The target is a DUF2147 domain-containing protein from Dyadobacter.

Target sequence: MSFMSAESQIIVADKIVGEWINEEKDTRIEIYKSGEEYFGRLLWAEDLFEADGKTSRKDIHNSNEKLRGRNLLHVNLLNNFVFSEDIWDNGKMYDPKSGKTYSCLIKLRKEKMEVRSYVGIPLLGRSTYWDRVP

Starting nanobody, numbered sequentially along the chain: QVQLQESGGGLVQPGGSLRLSCAASGRIPSSYTMSWFRQAPGKEREFVAVANWDTGEIFYADSVQGRFTVSRDDAKNTVYLQMNSLKPEDTAVYYCAILLFRGWVPLGMYWGQGTQVTVSA

All structures here are computed, so every effect on binding is a prediction and not a measurement.

The first round evaluates F59->I and G103->A. This binder is predicted to bind far more weakly than the starting design, which serves as the template until something improves on it. In CDR2, isoleucine rests against the target's L123 as phenylalanine did. In CDR3, G103 had a backbone hydrogen bond to the target's R126, whereas alanine only grazes R126 and T128. The binder's T33 also loses its hydrogen bond to the backbone of target G125. Glycine permits backbone shapes that other residues resist, so the added methyl may distort the loop, although the two edits cannot be judged separately.

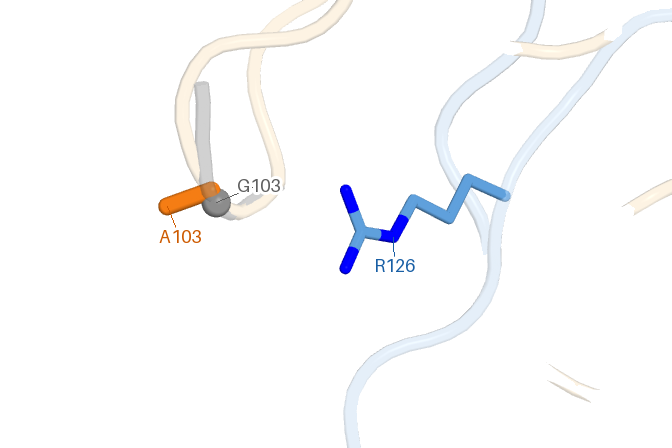
G103->A beside the target's R126, with the old side chain in gray, the new one in orange and target residues in blue. Here and below, any dashes link polar atoms that lie close in one sampled model; a bond that most other predictions lack is treated as absent in the text.

Round 2 models D54->E, which appears to leave binding essentially unaffected. This CDR2 aspartate forms a hydrogen bond to the backbone of target S127, and the longer glutamate makes a salt bridge with target R126 instead. Meanwhile, the binder's V105 slips off target M93 and its P106 off target S117. The gains and losses may simply cancel, and the template keeps D54.

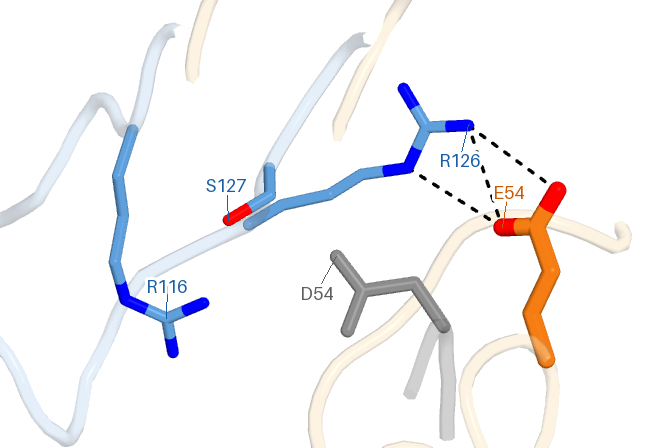
D54->E with the target's R116, R126 and S127.

With D54->Y and L99->Y introduced in round 3, predicted affinity falls sharply. The template uses D54 for its bond to target S127, and L99 of CDR3 to cover the target's nonpolar V119 and L124. The variant cannot be placed reliably on the target, so its contacts are unknown. Either bulky tyrosine could crowd the interface, and neither is kept.

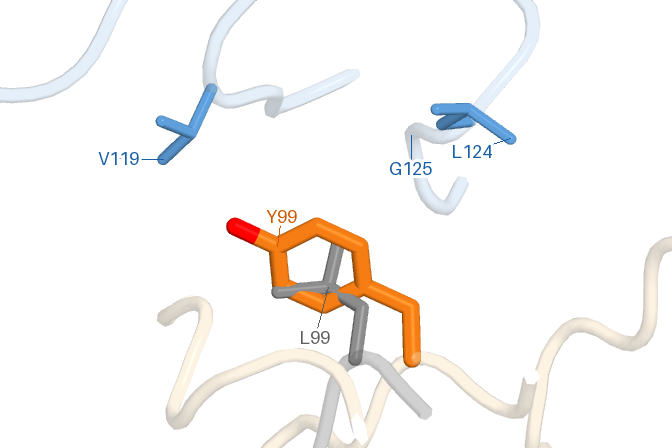
L99->Y with the target's V119, L124 and G125.

Round 4 evaluates F59->W. This binder is predicted to bind about as strongly as the template. Both rings lie against the target's L123, and the larger indole finds no additional partner. There seems to be room here but no reward for filling it, so F59 stays.

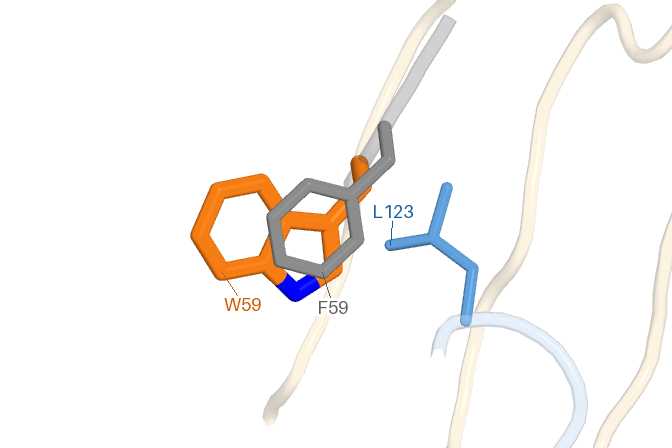
F59->W with the target's L123.

Round 5 models F59->I with F101->P, a pair that appears to impair binding severely. In the template, F59 contacts target L123, while F101 of CDR3 lies across target G125 and R126. No dependable pose emerges for the variant. Proline removes the aromatic surface and constrains the backbone, which could disrupt CDR3. However, F59->I was also present in the poor variant of round 1 and may share the blame. Both edits are dropped.

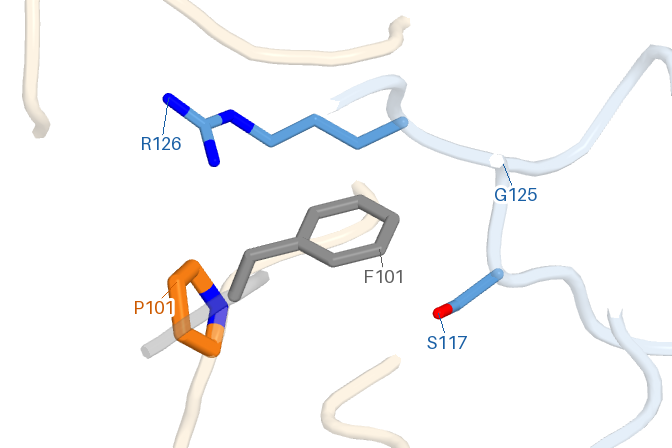
F101->P, laid onto the earlier design's pose, with the target's S117, G125 and R126.

With W104->F introduced in round 6, predicted affinity drops steeply. This CDR3 tryptophan sits among the target's strand residues L77, L78, M93, V115, T128 and W130, and its backbone forms a hydrogen bond to target S117. Phenylalanine keeps much of that packing but loses L77, L78 and the hydrogen bond. The smaller ring probably leaves this largely hydrophobic pocket underfilled. The template retains W104.

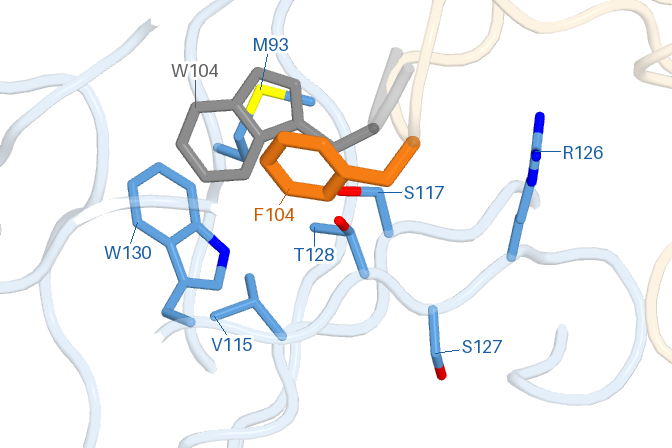
W104->F with the target's M93, V115, S117, R126, S127, T128 and W130.

Round 7 evaluates G103->Q. This binder is predicted to bind much more weakly than the template. Glutamine preserves the backbone hydrogen bond to target R126 and adds a bond to target D26, so the contacts do not explain the loss. Together with the alanine of round 1, the result suggests that the loop needs the flexibility or small size of glycine, which is retained.

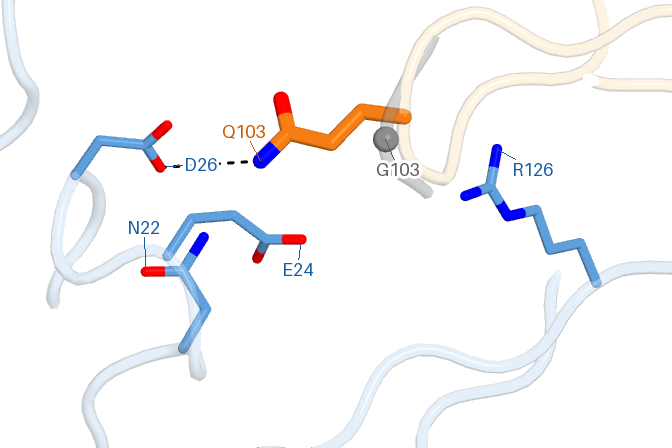
G103->Q with the target's N22, E24, D26 and R126.

Round 8 models P106->L, which appears to weaken binding greatly. This CDR3 proline nestles against the target's Y102, S117 and V119, and its backbone forms a hydrogen bond to Y102. With leucine, the model cannot settle on a trustworthy arrangement of the complex. Leucine is also nonpolar, so the likely problem is its bulk or the loss of the ring that stiffens the loop. Proline stays.

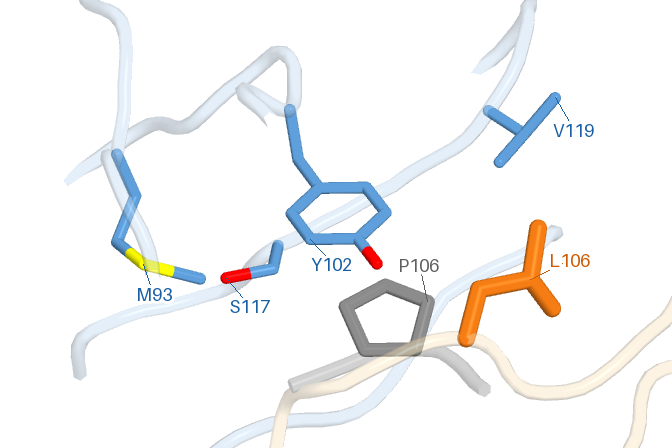
P106->L with the target's M93, Y102, S117 and V119.

With S31->Y introduced in round 9, predicted affinity rises. The CDR1 serine both touches target R126 and forms a hydrogen bond with it, whereas tyrosine keeps only the packing. An aromatic ring offers a broad face to arginine's flat, charged end, which may be worth more than an exposed hydrogen bond that competes with water. The Y31 variant becomes the template.

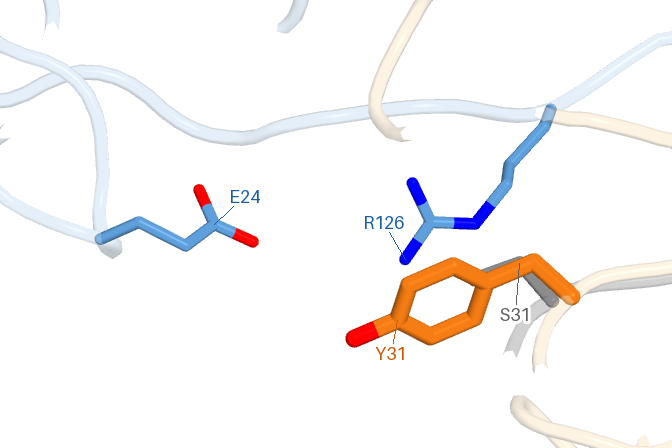
S31->Y with the target's E24 and R126.

Round 10 evaluates D54->E with L107->V. This binder is predicted to bind more strongly than the template. With Y31 in place, D54 already forms a salt bridge with target R126, and glutamate preserves it. In CDR3, L107 has no consistent partner, and valine only brushes target Y102. The binder's P106 actually loses its hydrogen bond to that tyrosine and its contact with target S117, so the contacts give no clear reason for the gain. D54->E alone was neutral in round 2, but in a different background, which leaves the credit unassigned. Both edits enter the template.

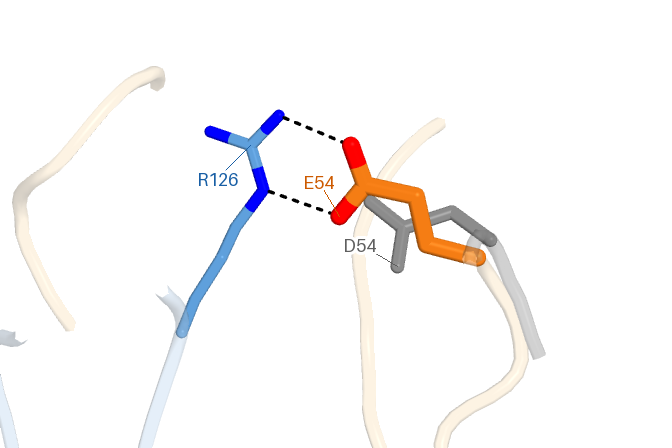
D54->E with the target's R126.

Round 11 models S35->V with P106->V, and the pair appears to impair binding. At position 35 in CDR1, valine turns a glancing contact with target L124 into real packing. At 106, valine keeps proline's contacts with target Y102 and V119 and adds S117. Elsewhere, however, the binder's F47 loses target I121 and its V105 loses target Y102. As in round 8, removing proline may change the shape of the loop, though the edit at 35 could also contribute. Neither is carried forward.

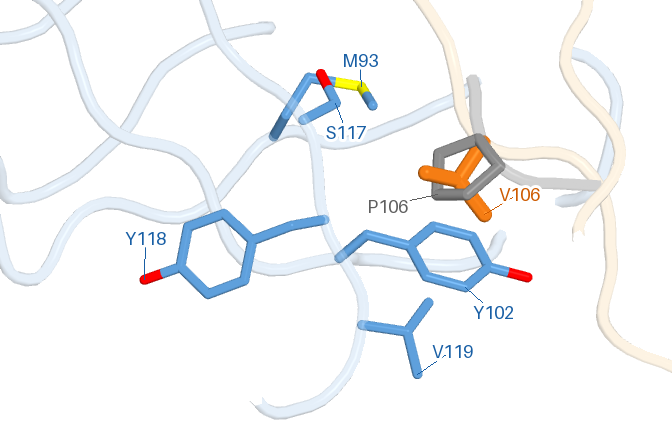
P106->V with the target's M93, Y102, S117, Y118 and V119.

With L99->V and V105->A introduced in round 12, predicted affinity holds steady. Valine at 99 still covers the target's V119 and L124. Alanine at 105, in CDR3, gives up target M93 but remains against D95 and Y102, and the binder's P106 picks up target Y118. Smaller nonpolar side chains seem adequate at both positions, but the template is unchanged.

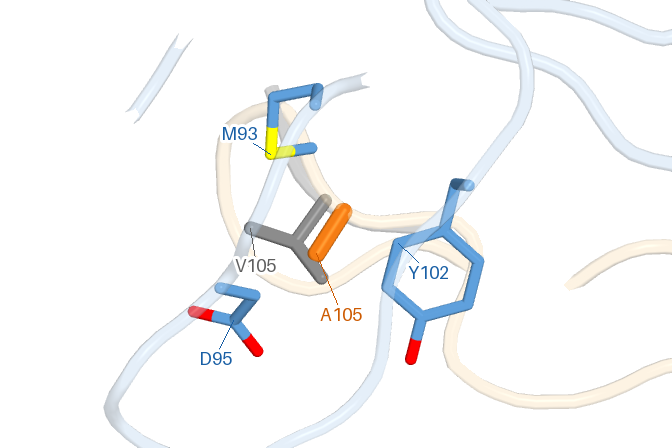
V105->A with the target's M93, D95 and Y102.

Round 13 evaluates L99->V alone. This binder is predicted to bind about as well as the template. Position 99 again keeps target V119 and L124, while the binder's P106 gains target Y118 and its M109 gains target V119. These additions bring no evident benefit, and L99 stays. Comparison with round 12 implies that V105->A is also roughly neutral, at least alongside V99.

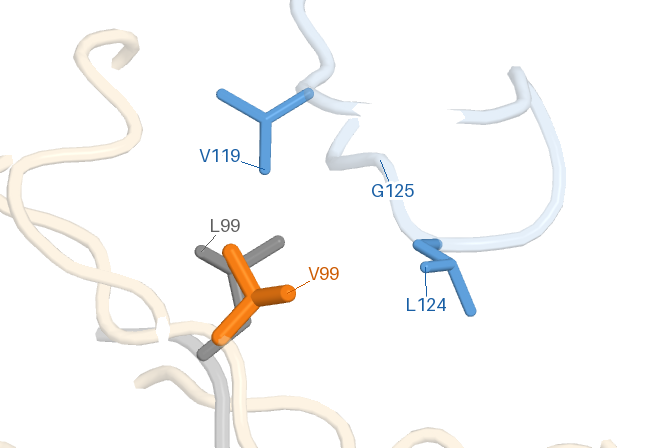
L99->V with the target's V119, L124 and G125.

Round 14 models Y32->F with V105->A, a combination that appears to enhance binding. Neither aromatic residue at 32, in CDR1, makes lasting contact with the target. Alanine at 105 retains only target D95, losing M93 and Y102, but the neighboring P106 regains its backbone hydrogen bond to target Y102. The smaller side chain may let CDR3 settle, although it gave no gain in round 12, so removing the hydroxyl at 32 may also matter indirectly. Both edits join the template.

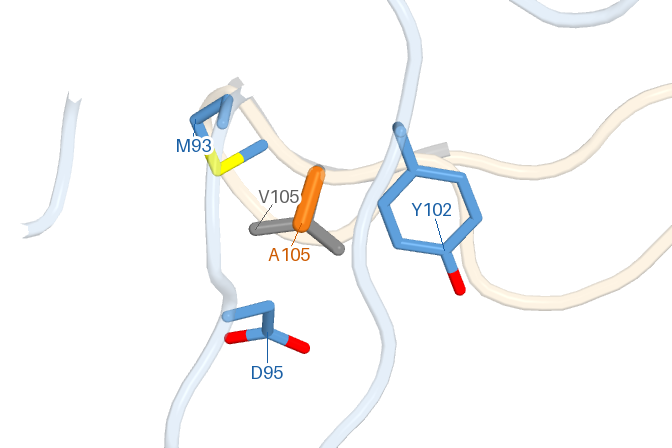
V105->A, made together with Y32->F, with the target's M93, D95 and Y102.

With V107->F introduced in round 15, predicted affinity stays about level. Phenylalanine, like valine, only skims the target's Y102. Position 107 seems to lie at the edge of the interface, where extra hydrophobic surface finds little to cover. The template keeps valine.

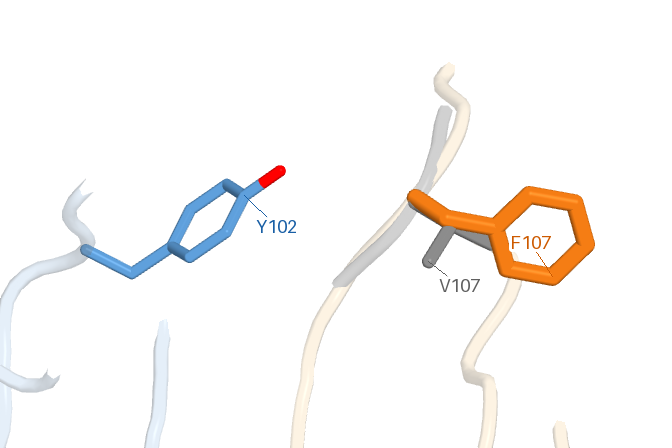
V107->F with the target's Y102.

Round 16 evaluates F101->Y. This binder is predicted to bind far more weakly than the template. The ring still lies on target G125 and R126, and tyrosine adds hydrogen bonds to the backbone of target S117 and L124. Those contacts look favorable and do not account for the result. Possibly the hydroxyl costs more to strip of water and fit into place than its bonds repay. F101 is retained.

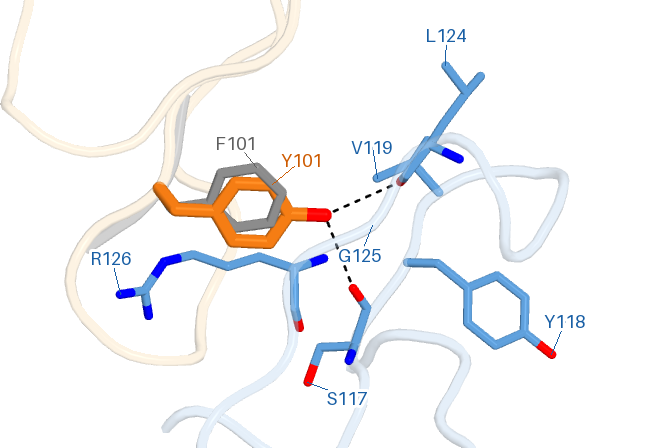
F101->Y with the target's S117, Y118, V119, L124, G125 and R126.

Round 17 models N52->D with W104->F, which together appear to impair binding heavily. In CDR2, aspartate is as marginal a neighbor of target G125 as asparagine was. Phenylalanine at 104 keeps the backbone hydrogen bond to target S117 this time, but loses L77, L78 and V115. Since W104->F alone was very damaging in round 6, an underfilled pocket is the likely cause, though the new charge at 52 is not tested separately. Neither edit is kept.

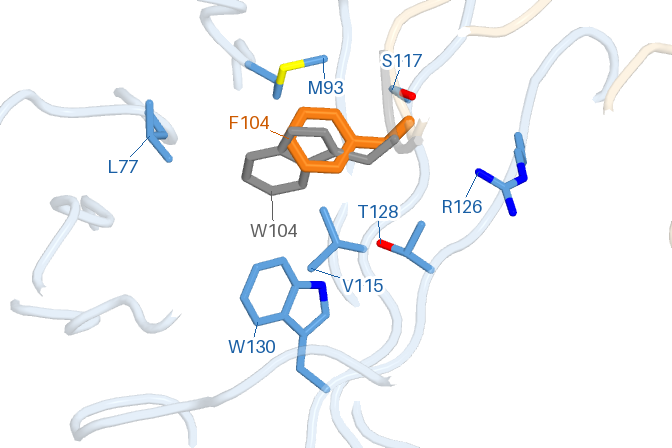
W104->F with the target's L77, M93, V115, S117, R126, T128 and W130.

The best design is the template from round 14, carrying S31->Y, Y32->F, D54->E, V105->A and L107->V. Its interface is modeled with confidence, and it is predicted to bind far more strongly than the starting nanobody.

Final sequence: QVQLQESGGGLVQPGGSLRLSCAASGRIPSYFTMSWFRQAPGKEREFVAVANWETGEIFYADSVQGRFTVSRDDAKNTVYLQMNSLKPEDTAVYYCAILLFRGWAPVGMYWGQGTQVTVSA

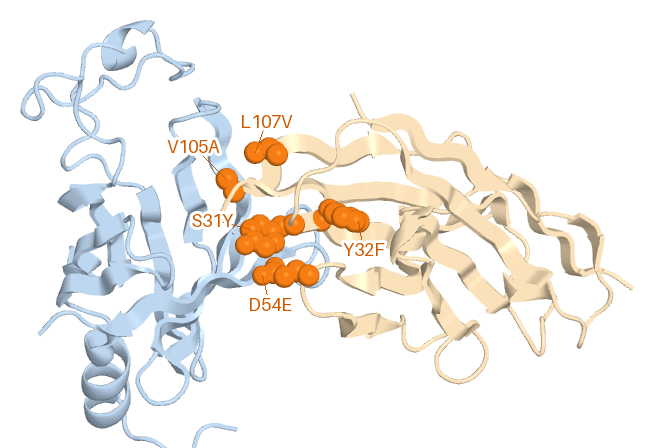
The whole final complex, with the target in pale blue, the binder in pale orange and side chains that differ from the start as orange spheres.

The predictions favor a binder that preserves the core of CDR3: tryptophan at 104 to fill the pocket reaching to the target's L77 and L78, glycine at 103 and phenylalanine at 101 beside target R126, and proline at 106 against target Y102 and V119. The binder's R102 forms a salt bridge with target D95 despite the nearby positive charge of target K97, but it was never varied.

Around that core, the predictions favor tyrosine at binder position 31 and an acidic side chain at 54, both engaging target R126. The target's hydrophobic loop of V119, I121, L123 and L124 is met by the binder's nonpolar F37, F47, V50, F59 and L99. There is some latitude, with tryptophan tolerated at 59, valine at 99, alanine at 105, and valine or phenylalanine at 107. The changes to avoid are a smaller ring at 104, a side chain at 103, a hydroxyl on the ring at 101 and replacement of the proline at 106, even when the model shows new contacts in return.